Side-chain changes in a minibinder against a bacterial HTH-like protein

Our target is an HTH-like domain-containing protein from bacteria.

Target sequence: MTVTDLGKILKDMYSRAPEGYRVAHIHLFGIKYASIILKNELNVNEIISVSGLNSSYSTEVNKGIKLSRYVKLKSQDNE

Starting minibinder sequence: SSKEREARELLASILGIDPSSVENPDLEMYKEFLEIAKEMAEFPGEEPPPKKGYEKLIEVLEEAIAEMEAE

A model of the two together, with the target as the first chain:
């Protein structure tokens, strides 16, 4: 899974968020993909750049990554 | 404790996920969780409903930590 793939996913999650919850969905993205991002040492700033979202949202992705220790979502990466 | 359960349910509600997806960590992890919740309450000023949710989460986490430290 590439930075380009993740950027498309982030944009999609942001665009589909309920009214008032767009930033909360950026947090959810960081939680969902934290293991992939950390394991592969991917750059959050590049992910945001590909997504076309405001560069300041890299901070919100990083908050979600930090929170991932508290959330275990069902995924194919459940090792 | 009921405060730990309330914290997990609040986070799940904010994110739109199942409360069973939220872990039940130890005291040190709750302190880290509190600091992250404080950061998340600092939205870029765009969406009030999740911000209020995170502010309530901070209160519940503070209570849970205080209860655990008192024991």

Nothing here is measured experimentally; all structures and effects on binding are computational predictions.

We begin with F33H, in the binder's second helix, and predicted affinity is about the same. The phenylalanine lies against L67 and Y70 of the target, while the more polar histidine keeps only Y70. A few other contacts with target L67 and Y21 also disappear, apparently at little cost. The starting design remains the current lead.

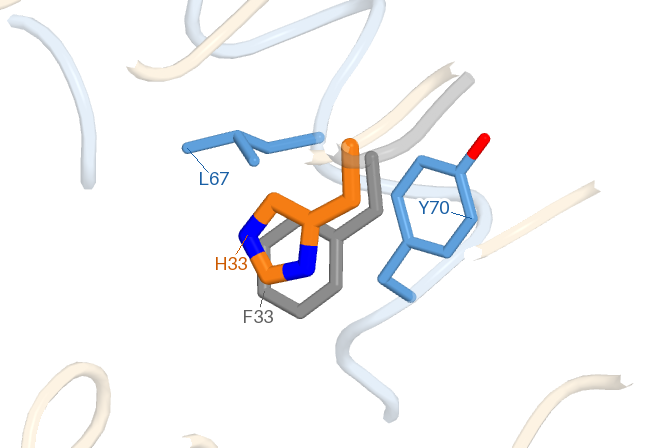
F33H beside target L67 and Y70, with the old side chain in gray, the new one in orange and target residues in blue. Only one of the repeated predictions is pictured each time, with dashes for its possible hydrogen bonds; the text goes by what most predictions agree on, which may be fewer bonds.

Round two pairs M29W, in the second helix, with F43Y, in the loop that follows it, and the design ranks level with the current lead. Tryptophan still rests against target Y70, although the backbone hydrogen bond to that residue goes. The new tyrosine leaves target V23 and H27 and only brushes E60 and K63. Neither change is kept.

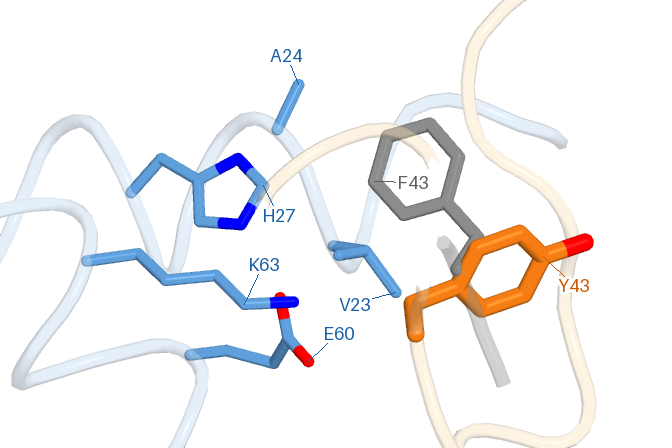
F43Y with target V23, A24, H27, E60 and K63.

In round three, F43D is computed to be roughly neutral. A small, charged side chain replaces the ring that met target V23 and H27, and it finds no lasting partner. We can infer that, in this version of the loop, the ring contributes little. The current lead stands.

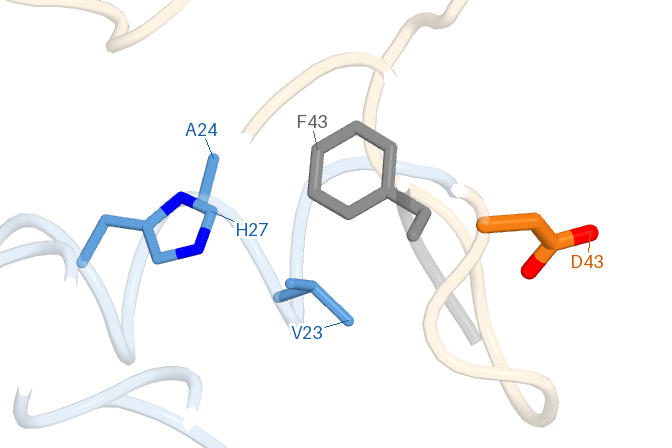
F43D near target V23, A24 and H27.

Round four makes two changes in the loop after the first helix, I17Y and E23D, and the design is far less likely to bind, by the model. In the current lead, binder I17 touches target L73, while binder E23 lies along target Y70 and K72 and forms a backbone hydrogen bond with Y70. The variant cannot be placed reliably on the target, so we have no new contacts to read. Tyrosine may be too bulky here, but either change could be responsible, and both are dropped.

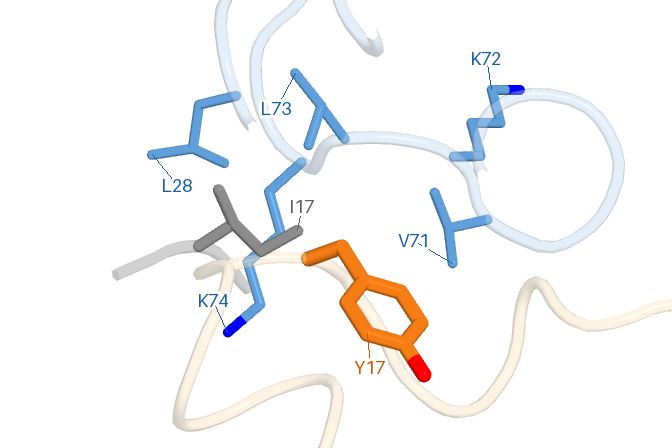
I17Y with target L28 and the stretch from V71 to K74.

Round five brings P49T, in the third helix, and predicted affinity is much higher. Threonine sits against target Y21 just as proline does. The gains appear nearby, where binder E47 now reaches that tyrosine and hydrogen bonds to the backbone of target R22, although binder P50 loses target A24. Proline restricts the backbone, so removing it may let the neighboring loop settle into a better position. This design becomes the current lead.

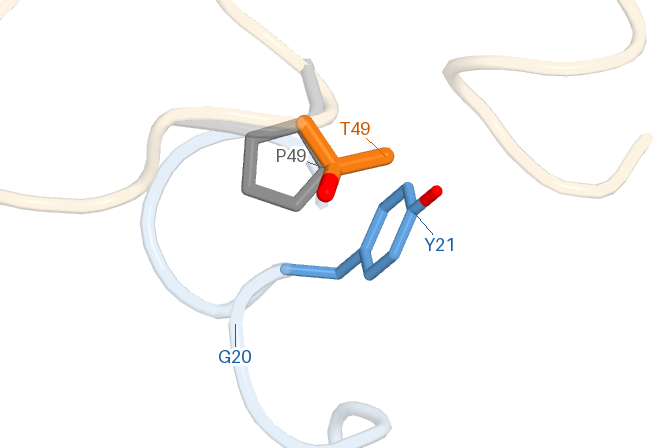
P49T next to target G20 and Y21.

In round six, L11F in the first helix comes with E23L in the following loop, and the result is expected to be a weaker binder. Position 11 keeps target L67, position 23 keeps its contact and backbone bond with target Y70, and both add target V71. The contacts do not explain the decline, but they remind us that touching more of the target need not help. We keep neither change.

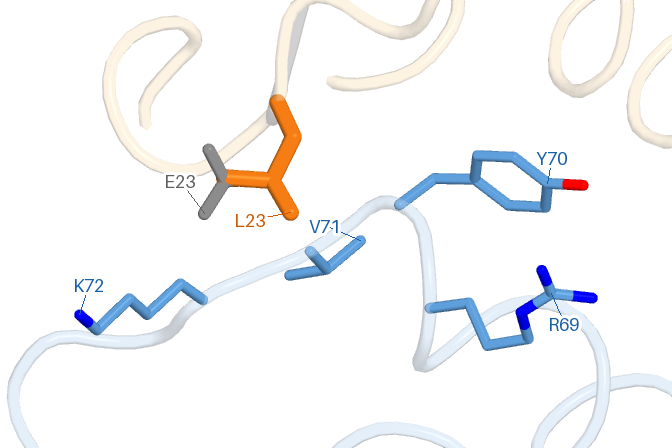
E23L alongside target R69, Y70, V71 and K72.

Round seven changes two loops at once, with S21Q and P44H, and ranks far lower. Binder S21 pairs its backbone with target K72 and touches L73, whereas glutamine pairs with target K74. Binder E23 also loses its hold on target Y70, which suggests that the loop has slipped along the target chain. Meanwhile, position 44 gives up target E60 and only grazes V23. We cannot divide the blame, and both changes are discarded.

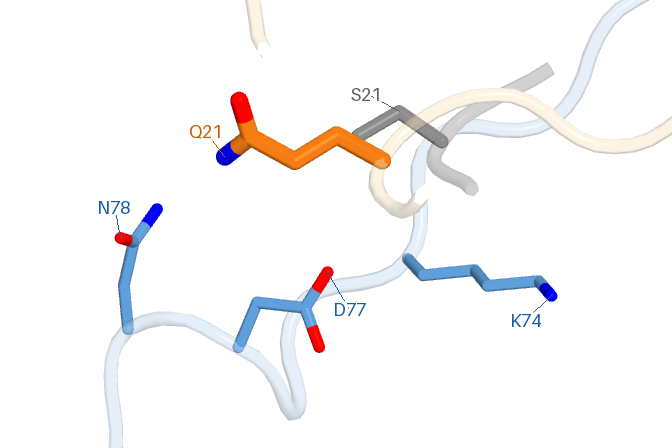
S21Q near target K74, D77 and N78, with the old binder laid onto the new pose.

For round eight we have F33L alone, which is computed to be unfavorable. Leucine retains target Y70 but no longer reaches L67, and binder M29 loses its backbone bond to target Y70. It is tempting to blame the missing L67 contact, yet histidine loses it too in round one without a penalty, so that is at best a partial explanation. The current lead is unchanged.

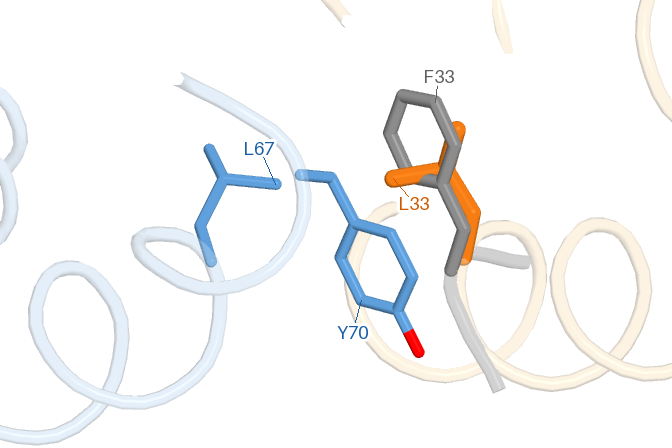
F33L with target L67 and Y70.

Round nine combines F33L with the loop change E46L, and the design is more likely to bind, by the model. Binder L33 again touches only target Y70. At position 46, a glutamate with no stable partner gives way to a leucine that rests on target V23, a natural hydrophobic match. Binder F43 trades target H27 for Y57, and binder L15 picks up target I31. Since F33L alone ranks lower, we can credit the improvement to E46L. Both changes enter the current lead.

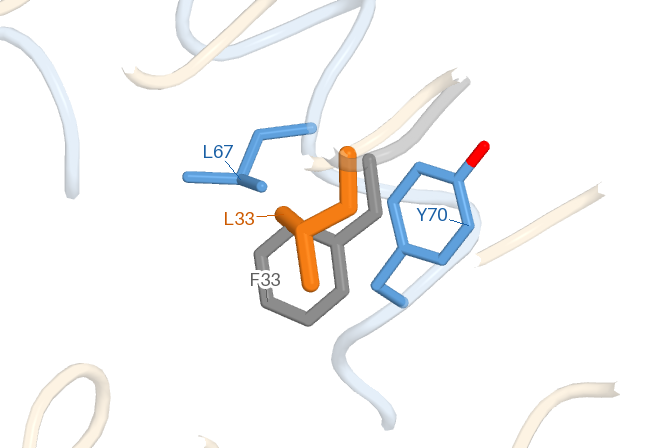
F33L, in the design that also carries E46L, beside target L67 and Y70.

Round ten tries S13Q in the first helix, and predicted affinity hardly moves. Serine makes only a glancing contact with target Y21, and glutamine makes none that persists. The position seems peripheral to the interface, and the serine stays.

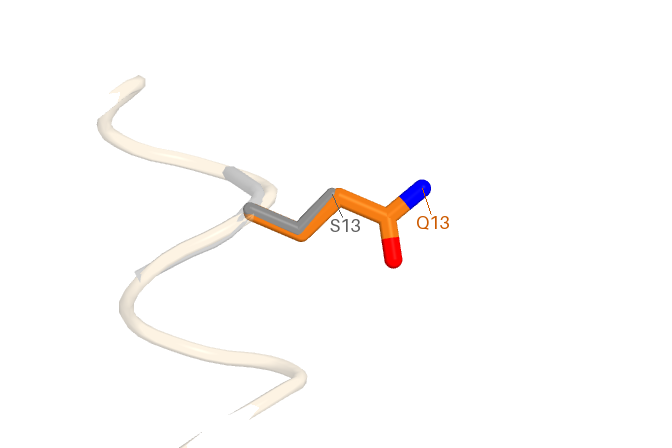
S13Q, with no target residue close enough to be drawn.

With Y54H in the third helix, round eleven gives lower predicted affinity. The tyrosine both lies against target H27 and hydrogen bonds to it, while histidine has no stable contact with the target. The shorter side chain probably cannot span the distance that tyrosine covers with its ring and hydroxyl. Binder Y54 is retained.

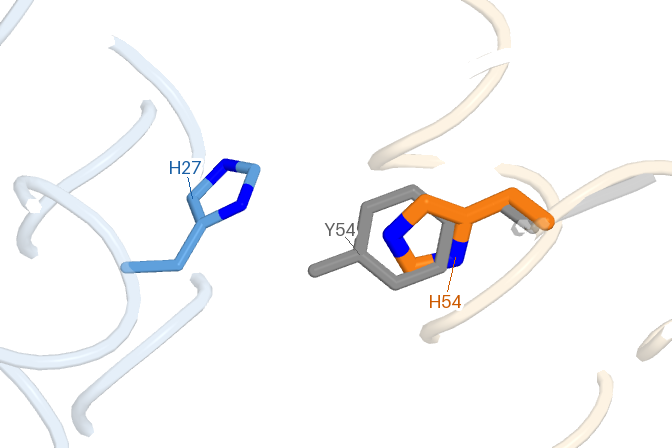
Y54H and target H27.

In round twelve, the loop change F43M is computed to be strongly unfavorable. Methionine meets the same target residues as phenylalanine, namely V23, Y57 and E60. Elsewhere, though, binder E47 loses target Y21 and V23, and binder M29 loses its backbone bond to target Y70. Remember that even aspartate is tolerated here in the starting design. A plausible reading is that the ring matters once the surrounding segment carries T49 and L46 and sits differently on the target. The current lead keeps F43.

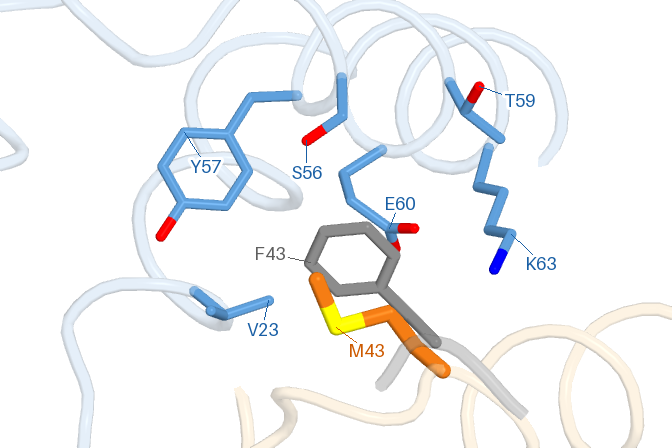
F43M among target V23, S56, Y57, T59, E60 and K63.

Round thirteen joins M29G in the second helix to P50E in the third, and the design is expected to be a much stronger binder. Glycine gives up most of methionine's contact with target Y70, along with the backbone bond. At position 50, proline touches only target Y21. Glutamate lies against target G20, Y21 and V23, pairs its backbone with G20, and hydrogen bonds to the backbone of R22, V23 and A24.

Those three target residues begin a helix, where exposed backbone NH groups suit a negatively charged side chain. The binder's first helix also gains contacts, with I14 meeting target Y21 and L15 meeting target H25 and L28. Capping the target helix is an attractive explanation, but neither change is tested alone. Both pass into the current lead.

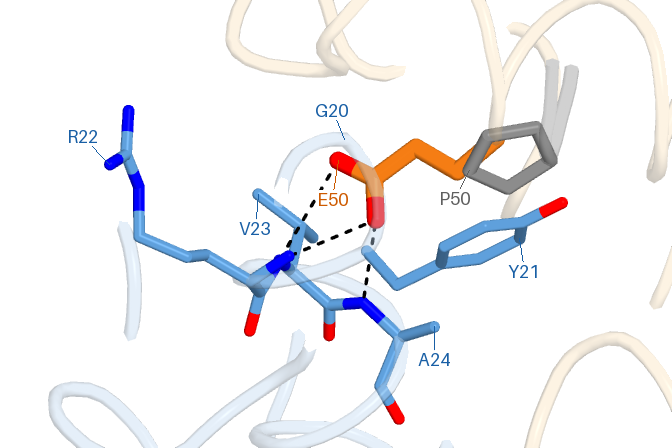
P50E with target G20, Y21, R22, V23 and A24.

Round fourteen applies L33F and E50T, and the design is about as likely to bind as the current lead, by the model. The restored phenylalanine meets target L67 and V71 in place of Y70. Threonine hydrogen bonds to the backbone of target G20 and touches A24, but lacks the bonds that cap the helix. Gains elsewhere, including new backbone bonds to target K72 and K74, may offset that loss, or the cap may matter less than it appears to. Binder L33 and E50 stay.

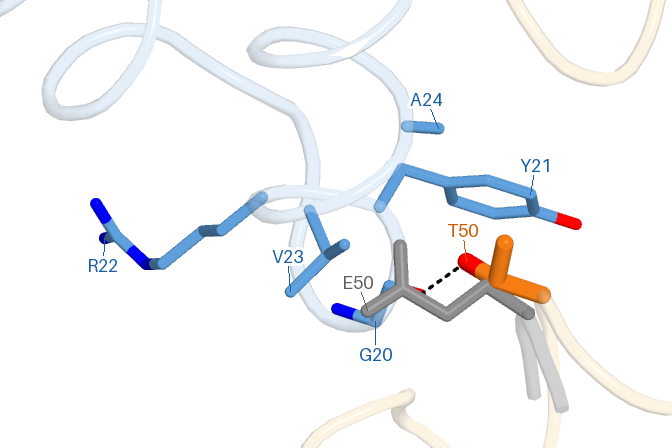
E50T beside the target stretch from G20 to A24.

Two loop changes, P25T and L46K, make up round fifteen, and the variant ranks lower. Threonine preserves proline's contact with target Y70, but lysine only skims target V23, and binder I14 and L15 lose their links to target Y21 and H25. A charged residue at 46 probably covers the valine less well than leucine does, in line with round nine, although P25T may contribute. Neither is carried forward.

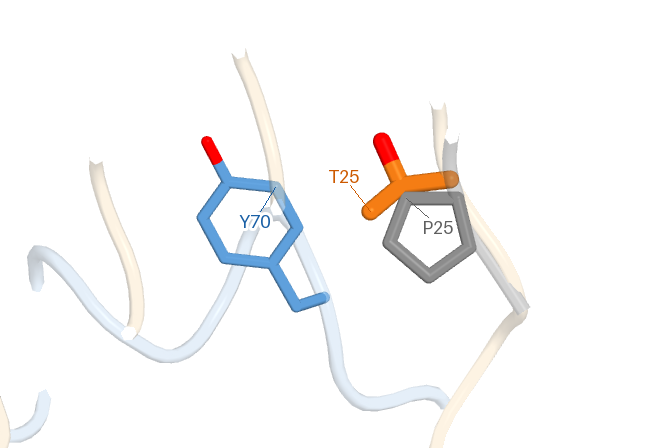
P25T next to target Y70.

In round sixteen, E39D in the second helix leaves predicted affinity essentially unchanged. Aspartate keeps the contact and backbone hydrogen bond with target K63 but, being one carbon shorter, loses the salt bridge to target K66. That bridge seems to add little, as is common for charge pairs exposed to water. The glutamate remains.

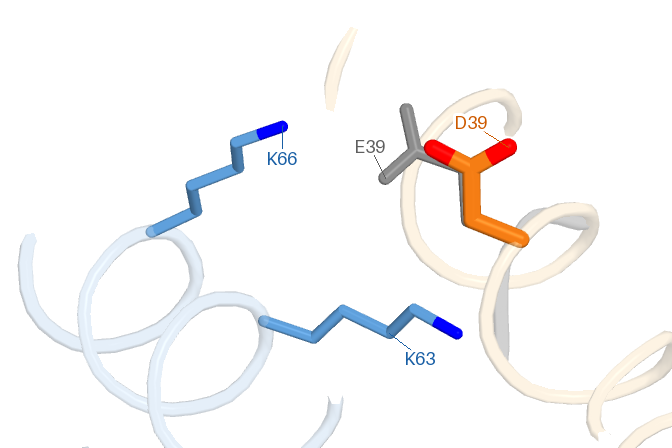
E39D with target K63 and K66.

Round seventeen changes the next residue, with M40F, and ranks about the same. Phenylalanine occupies methionine's place among target H27, K63 and L67. Binder L11 regains target L67, while binder F43 loses target S56. The site appears to accept either large hydrophobic side chain, and the change is not adopted.

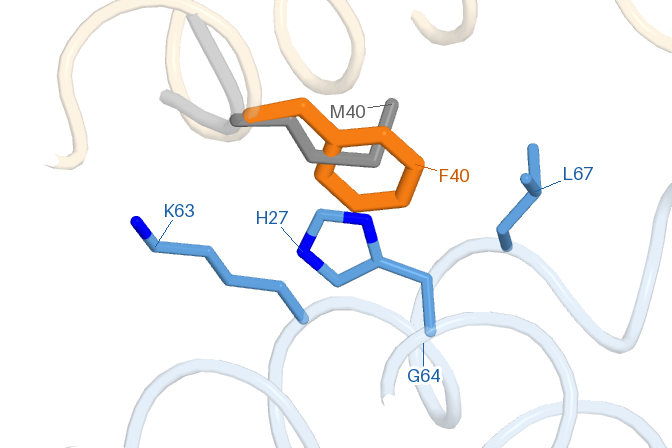
M40F among target H27, K63, G64 and L67.

The best design overall is therefore the one from round thirteen. It carries M29G, F33L, E46L, P49T and P50E, its interface is modelled with confidence, and its predicted affinity is far higher than that of the start.

Final minibinder sequence: SSKEREARELLASILGIDPSSVENPDLEGYKELLEIAKEMAEFPGLEPTEKKGYEKLIEVLEEAIAEMEAE

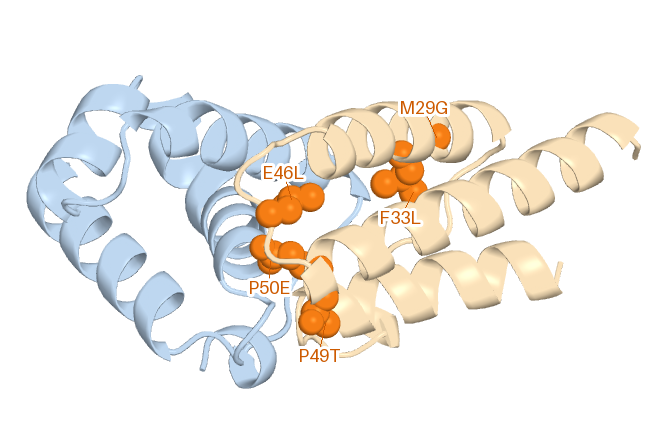
The whole final complex, with the target in pale blue, the binder in pale orange and the side chains that differ from the start as orange spheres.

So what does this target want from a binder? The predictions favor a close fit around target G20 to A24, where every improvement adds contacts. On the binder, that means a hydrophobic leucine at 46 to cover target V23, and threonine in preference to proline at 49, with E47 free to reach target R22. They also favor a hydrogen-bonding side chain at 50, although glutamate and threonine are each seen only alongside another change. With that region in place, phenylalanine is preferred at 43, facing target V23, Y57 and E60, and tyrosine at 54, reaching target H27.

Across the rest of the site, the predictions favor keeping binder I17 against target L28 and L73, and the backbones of binder S21 and E23 paired with the target near K72 and Y70. The second helix covers target K63, L67 and Y70 and is more forgiving, accepting either acid at 39 and either methionine or phenylalanine at 40. What they argue against is methionine at 43, histidine at 54, leucine at 33 on its own, and the paired changes that disturb the binder's first loop or put lysine at 46.